A largely helical protein surface that mixes nonpolar side chains with amides and charges poses a double problem. A binder must cover the greasy parts closely enough to exclude water, while supplying partners for the polar groups it buries along the way. Here that surface belongs to molybdenum cofactor guanylyltransferase from an unclassified Alteromonas, and the binder is a 69-residue miniprotein. All structures and outcomes below are computed predictions, and none comes from an assay.

Target sequence: MKVGVVLNGGKSTRMGRDKAQLIKDGRSLLAHATSILQSCDLDKIVESGSVAGIQDTFQHKGPVGGIYSVIHALNMQPKDILLVVPNDMPALKEHTLNLLLQRCIESKQSTIFSQFYLPAAIYLDEQHLAFAATIKQHRGLPLKQLLNVAPLHQIDESSVNIHPNEFLNINTPQDWKSFS

Starting binder: MKEEIINGSALINTEKASYFLSGKLKKKGKKVRFFPQRVVNLDSGDVVDPEKVSAELIKKVEEVDRAAQ

Predicted structure:
Amino acid sequence: MKVGVVLNGGKSTRMGRDKAQLIKDGRSLLAHATSILQSCDLDKIVESGSVAGIQDTFQHKGPVGGIYSVIHALNMQPKDILLVVPNDMPALKEHTLNLLLQRCIESKQSTIFSQFYLPAAIYLDEQHLAFAATIKQHRGLPLKQLLNVAPLHQIDESSVNIHPNEFLNINTPQDWKSFS
Amino acid sequence: MKEEIINGSALINTEKASYFLSGKLKKKGKKVRFFPQRVVNLDSGDVVDPEKVSAELIKKVEEVDRAAQ
Repeated sequence: MKVGVVLNGGKSTRMGRDKAQLIKDGRSLLAHATSILQSCDLDKIVESGSVAGIQDTFQHKGPVGGIYSVIHALNMQPKDILLVVPNDMPALKEHTLNLLLQRCIESKQSTIFSQFYLPAAIYLDEQHLAFAATIKQHRGLPLKQLLNVAPLHQIDESSVNIHPNEFLNINTPQDWKSFS
Repeated sequence: MKEEIINGSALINTEKASYFLSGKLKKKGKKVRFFPQRVVNLDSGDVVDPEKVSAELIKKVEEVDRAAQ
């Protein structure tokens, strides 16, 4: 099973409104991230925290907690894939995600671009599942810690003609205005 | 005595850092030995070479496993 995940945070119900205020080309940042995932050969696309009503068993901080909530809710297994996209990269392109997914499938390893831990294609390994089972209370870990519990394939973005501007983050309405 | 080899993992907090360790547990009777295969420093996110893992860390994993029996 191949699942696309948009990281939305879900630590506060007010965050969704803040993201909706950042609009590019008539779409919110969330809608953009969802749209580029829709171009990929995925079985499902979910928002981190889209399984609302399922109590998170982790003390939900950072992207790792959201990812494990998706894994649990969908009963994901070793060799399944999560393609994880942040909702704050408005220049991220469909081709870039498709390449990331393709390289993950080919290598059978979690895959990132070498300078960036997001977006990420996670090739689920028993070590990722063991990590979840070992962490009784999640400390809000960055994705790097999860990715590094198993082998990680890194793409040099310059070797595949992908511009690093695709990975620029937008955090405020002012950043959004500067992006244009 | 029967020897069992199972997968094992643990979170170990030290004065320097917190670590996630995974690998093999070799159990023979009540004796437990841990052989690390993957180690991540949870504060930095860096991978730690399993061959450079201290005997003290390995002992702490073994102690956690024995306490759970």

Throughout, residues numbered above 100 belong to the target and the rest to the binder. In the starting model, F20 on strand 2 lies against A130, F131, T134 and V149, with L11 nearby on I135 and S22 hydrogen-bonded to Q127. On strand 4, R38 rests on V149 and A150 and hydrogen-bonds to the backbone of N148 and A150, while V40 meets N148 and V149. In the following loop, L42 contacts F131 and Q145, and V47 contacts N148. The backbones of L42, S44 and G45 hydrogen-bond to Q145, K144 and N148, respectively, and D46 forms a salt bridge with K144. This design is the initial running best, and each variant is made from, and compared with, the running best of the moment.

The first variant, R38K with G45F, ranks lower. It yields no reliable binding geometry, so only the old contacts can guide interpretation. Lysine keeps the charge of arginine but lacks the branched guanidinium suited to bridging backbone carbonyls. Phenylalanine adds bulk where the glycine backbone approaches N148. Either change could be responsible.

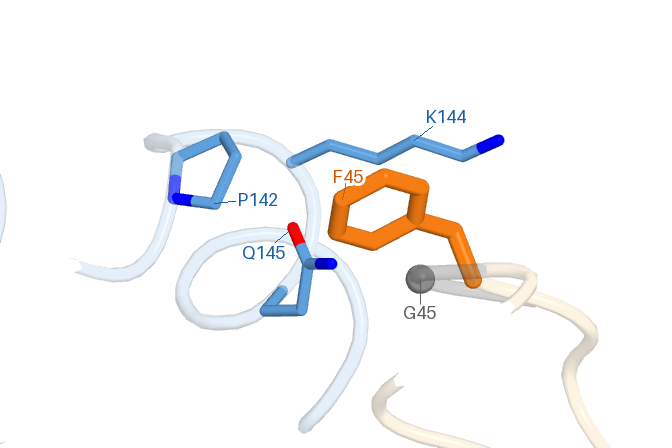
G45F near target P142, K144 and Q145, overlaid on the earlier design's pose, with the old side chain in gray, the new in orange and target residues in blue. These views use one predicted model apiece and draw its polar contacts as dashes; some don't hold up in repeat predictions, and the text doesn't count them.

Combining F20T, L42A and S44A is predicted to destabilize the complex, and again the binder cannot be placed with confidence. F20 and L42 both contact F131, so shrinking them probably uncovers that aromatic ring. S44 bonds to K144 through its backbone, which alanine could in principle do as well.

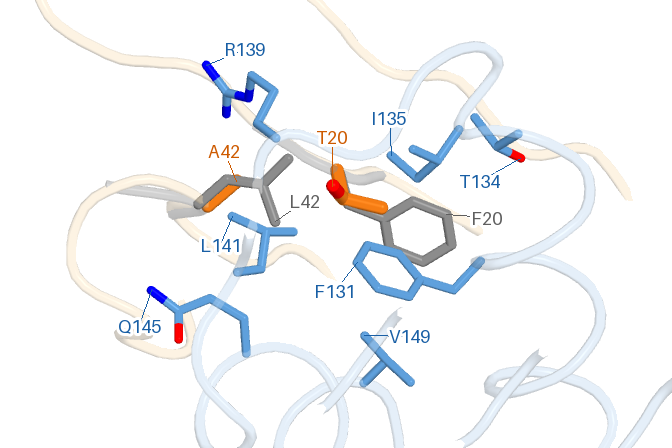
F20T and L42A overlaid on the earlier pose, among target residues including F131, T134, Q145 and V149.

With S9Q, F20W and L42Y, the binder is predicted to bind more weakly. Its orientation is uncertain. The same pair of residues beside F131 now grows, as does S9, which only grazed A130 and T134. Crowding is a plausible cause, suggesting that fit matters here more than sheer nonpolar area.

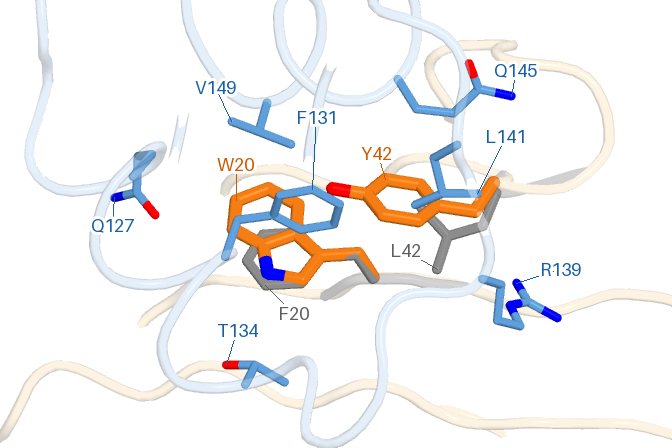
L42Y and F20W overlaid on the earlier pose, near target F131, T134, L141, Q145 and V149.

The pair N7F and S9A is expected to enhance affinity greatly. N7, on strand 1, had no lasting contact with the target, whereas F7 lies against E126, Q127 and A130. An aromatic ring can cover both the alanine methyl group and the methylene stems of glutamate and glutamine, leaving their polar tips in water. A9 merely brushes A130, so the ring is the likelier source of the gain, although the two mutations are not separated. Both are carried forward.

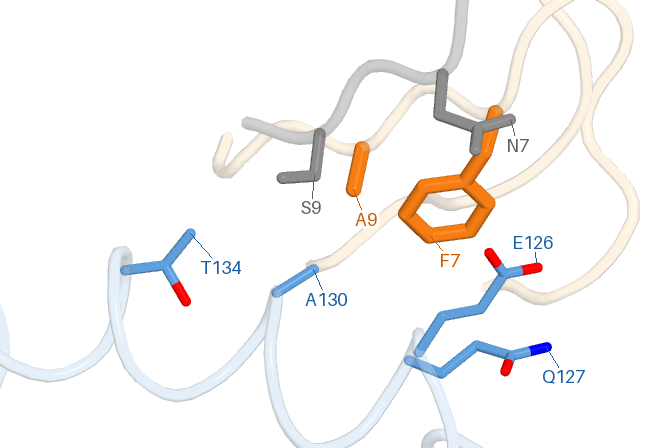
N7F and S9A beside target E126, Q127, A130 and T134.

Next, F7N, N13D and K52E together are computed to be unfavorable. The reversion gives up the ring's contacts, and position 52 stays clear of the target. D13 forms a salt bridge with R139, S18 hydrogen-bonds to the same arginine, and L11 shifts to it from H138. S22 also recovers its bond to Q127. These additions apparently fail to repay the loss of F7, perhaps because exposed polar pairs must compete with water.

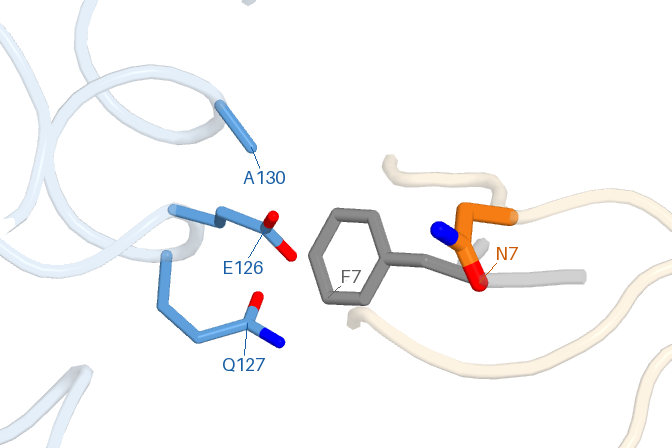
F7N with target E126, Q127 and A130.

The variant carrying F7I, F20S and V40S ranks far lower and has no dependable docked structure. Isoleucine is nonpolar but lacks the flat face that F7 offers to E126, Q127 and A130. The serines put small hydroxyl-bearing side chains where F20 and V40 covered V149, probably depleting the hydrophobic center of the interface.

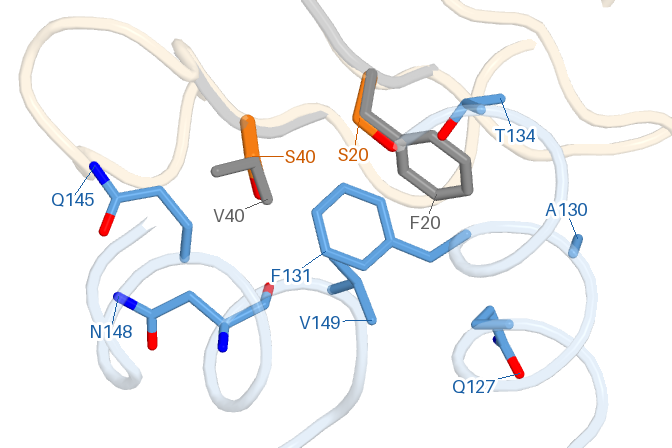
F20S and V40S overlaid on the earlier pose, near target F131, T134, N148 and V149.

Introducing L11G, N41D and K59R is predicted to stabilize the complex. L11, which in the running best rests on T134 and H138, gives way to a glycine that only skims T134. D41 stays marginal at Q145, like the asparagine before it, and position 59, on the binder's helix, remains out of contact. Elsewhere V40 gains Q145 and F20 loses T134. The binder may settle a little differently, but the contacts do not clearly explain the gain. This variant becomes the running best.

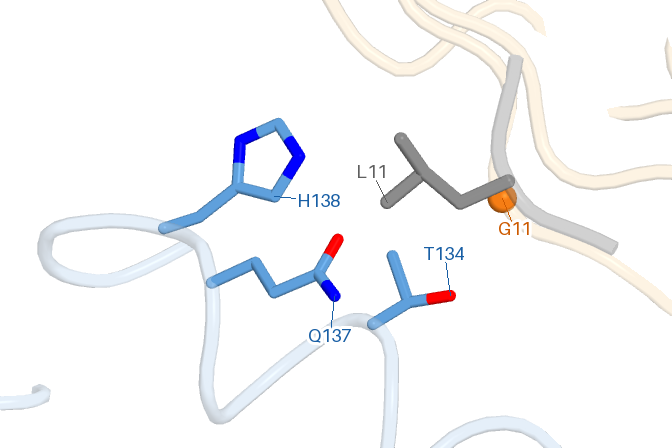
L11G beside target T134, Q137 and H138.

Together, F7N, F20T and V40M are expected to reduce affinity sharply. No trustworthy arrangement of the chains emerges. Both interface phenylalanines are gone, and a long, flexible methionine replaces the compact valine that fitted against Q145, N148 and V149. The missing rings could account for the result, so it says little about methionine itself.

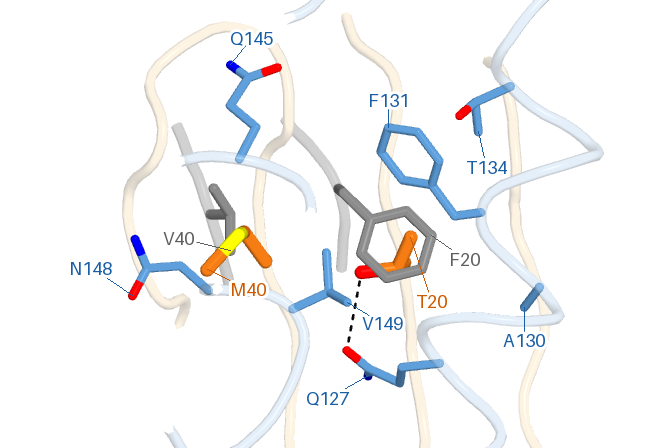
F20T and V40M among target A130, F131, Q145, N148 and V149.

A variant with F20Y, S22A and V40F is predicted to bind much more weakly, with its placement unresolved. S22 was only lightly engaged with Q127 and V149, so suspicion falls on the other mutations. Tyrosine brings a hydroxyl to a mostly nonpolar patch, and phenylalanine may be too large for the space that V40 fills.

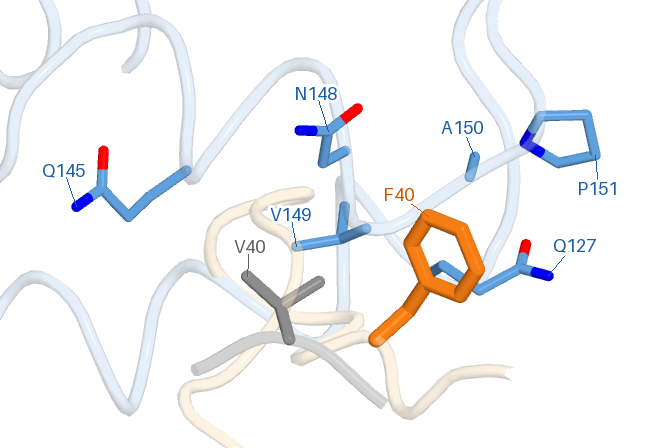
V40F overlaid on the earlier pose, near target Q145, N148, V149 and A150.

Pairing F7N with V32I is computed to be strongly unfavorable. The binder still docks, but N7 makes none of the ring's contacts with E126, Q127 and A130, and V40 loses Q145. Position 32 does not engage the target as either valine or isoleucine. Unless this conservative change disturbs the binder's fold, the loss belongs to position 7, making this good evidence for the value of F7.

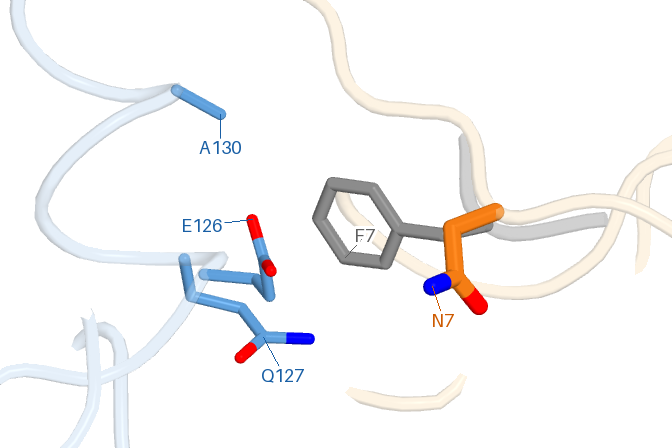
F7N next to target E126, Q127 and A130.

F7N combined with F20Y also ranks much lower. Position 7 again disengages. Y20 keeps F131 and V149 but exchanges A130 for T134 and I135, while S22 bonds to Q127 and L42 loses its side-chain contact with Q145. Tyrosine can therefore be accommodated in the model, but it does not make up for the missing F7, and its own cost cannot be separated out.

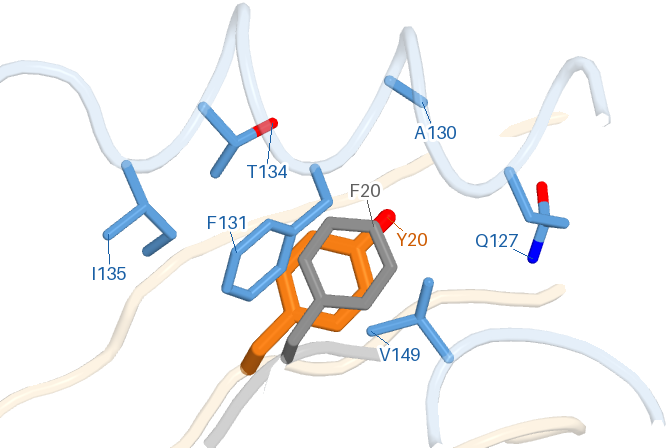
F20Y among target A130, F131, T134, I135 and V149.

The mutations L25I and G45D are predicted to destabilize the complex severely, leaving no well-defined binding mode. L25, on strand 3, was not part of the interface, which points toward G45. Aspartate could in principle make the same backbone hydrogen bond to N148, but the loop may need a conformation, or a closeness of approach, that glycine allows most easily.

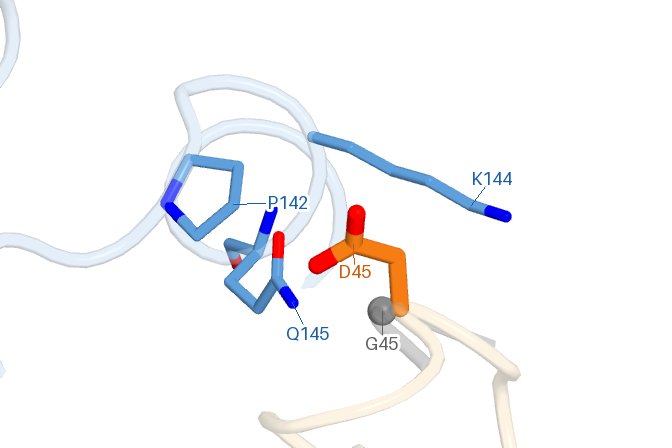
G45D overlaid on the earlier pose, near target P142, K144 and Q145.

For F20I, R38K and L42A, the expected reduction in affinity is large. The model cannot settle on a position for the binder. Isoleucine and alanine offer F131 less surface than phenylalanine and leucine did, and lysine may not reproduce the arginine's bonds to the backbone of N148 and A150. The loss cannot be divided among them.

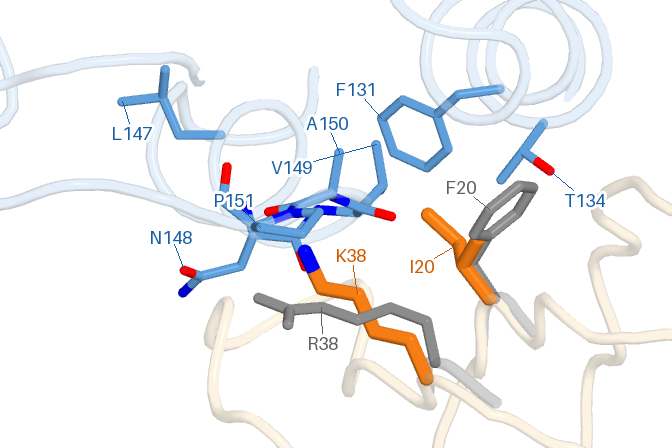
F20I and R38K overlaid on the earlier pose, near target F131, N148, V149 and A150.

Making F20S and V47A gives a variant predicted to bind far more weakly, again without a credible docking. Serine cannot span A130, F131 and V149 as the ring does, and alanine has less reach toward N148 than valine. The larger chemical change, at position 20, is the more probable cause.

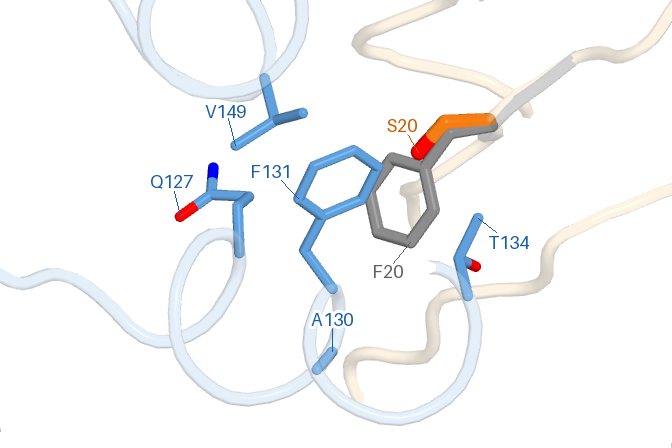
F20S overlaid on the earlier pose, with target A130, F131, T134 and V149.

The combination of F20I and G45V is computed to be highly unfavorable, and its bound geometry is undetermined. Both new residues branch at the beta carbon. That shape is a poor copy of the flat ring against F131, and it restricts the backbone where glycine bonded to N148. Hydrophobicity alone seems insufficient.

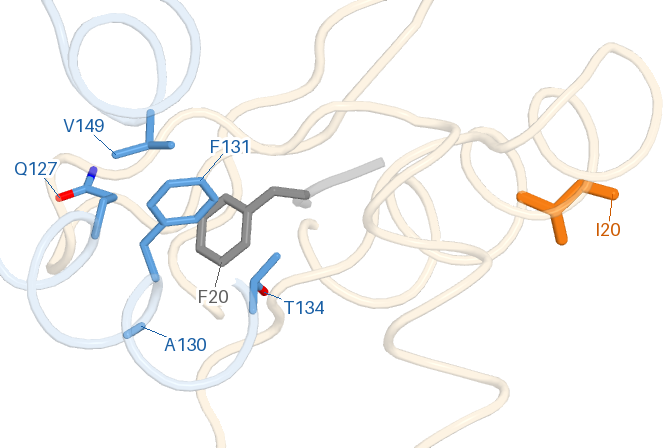
F20I overlaid on the earlier pose, with target A130, F131, T134 and V149.

The variant bearing I6V, N13K and D65H is predicted to bind more tightly. Positions 6 and 65 have no persistent target contact before or after. N13 lightly touched H138, and K13 extends to Q137 as well, but just as lightly. Such slight contacts do not explain the improvement, and no single mutation can be credited. All three are kept.

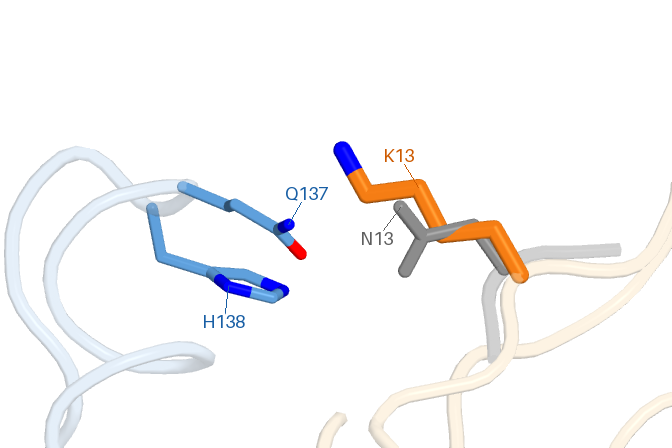
N13K beside target Q137 and H138.

This last variant is the best overall, and it ranks far higher than the start, with a confidently modeled interface. It carries I6V, N7F, S9A, L11G, N13K, N41D, K59R and D65H.

Final binder: MKEEIVFGAAGIKTEKASYFLSGKLKKKGKKVRFFPQRVVDLDSGDVVDPEKVSAELIRKVEEVHRAAQ

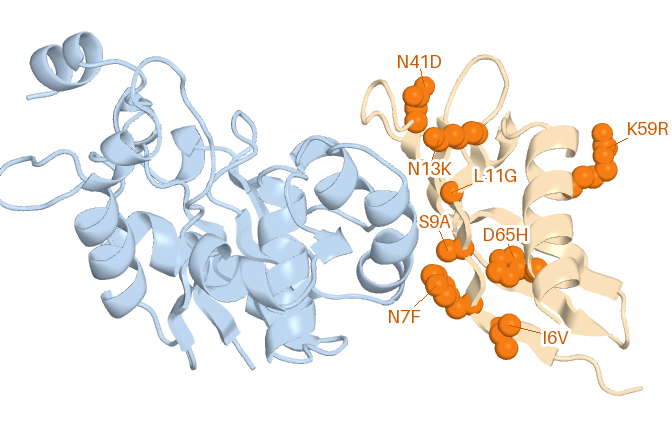
The final complex, with the target in pale blue, the binder in pale orange and side chains that differ from the start as orange spheres.

Against this target, the predictions favor phenylalanine at binder position 7, over E126, Q127 and A130, and at position 20, over A130, F131 and V149. Beside them they favor moderately sized aliphatic residues: V40 against Q145, N148 and V149, L42 against F131 and Q145, and V47 against N148. The polar side of the interface is carried by R38, bonded to the target backbone at N148 and A150, by the D46 salt bridge to K144, and by loop backbone hydrogen bonds from positions 42, 44 and 45, the last preferably glycine. Position 11 needs no large side chain, and D46 is retained but never tested.

Because every variant combines mutations, the cautions are inferences. The predictions argue against replacing either phenylalanine, shrinking or enlarging the residues at 40 and 42, substituting lysine for R38, adding a side chain at 45, or trading the aromatic contact at position 7 for polar bonds at the rim of the site.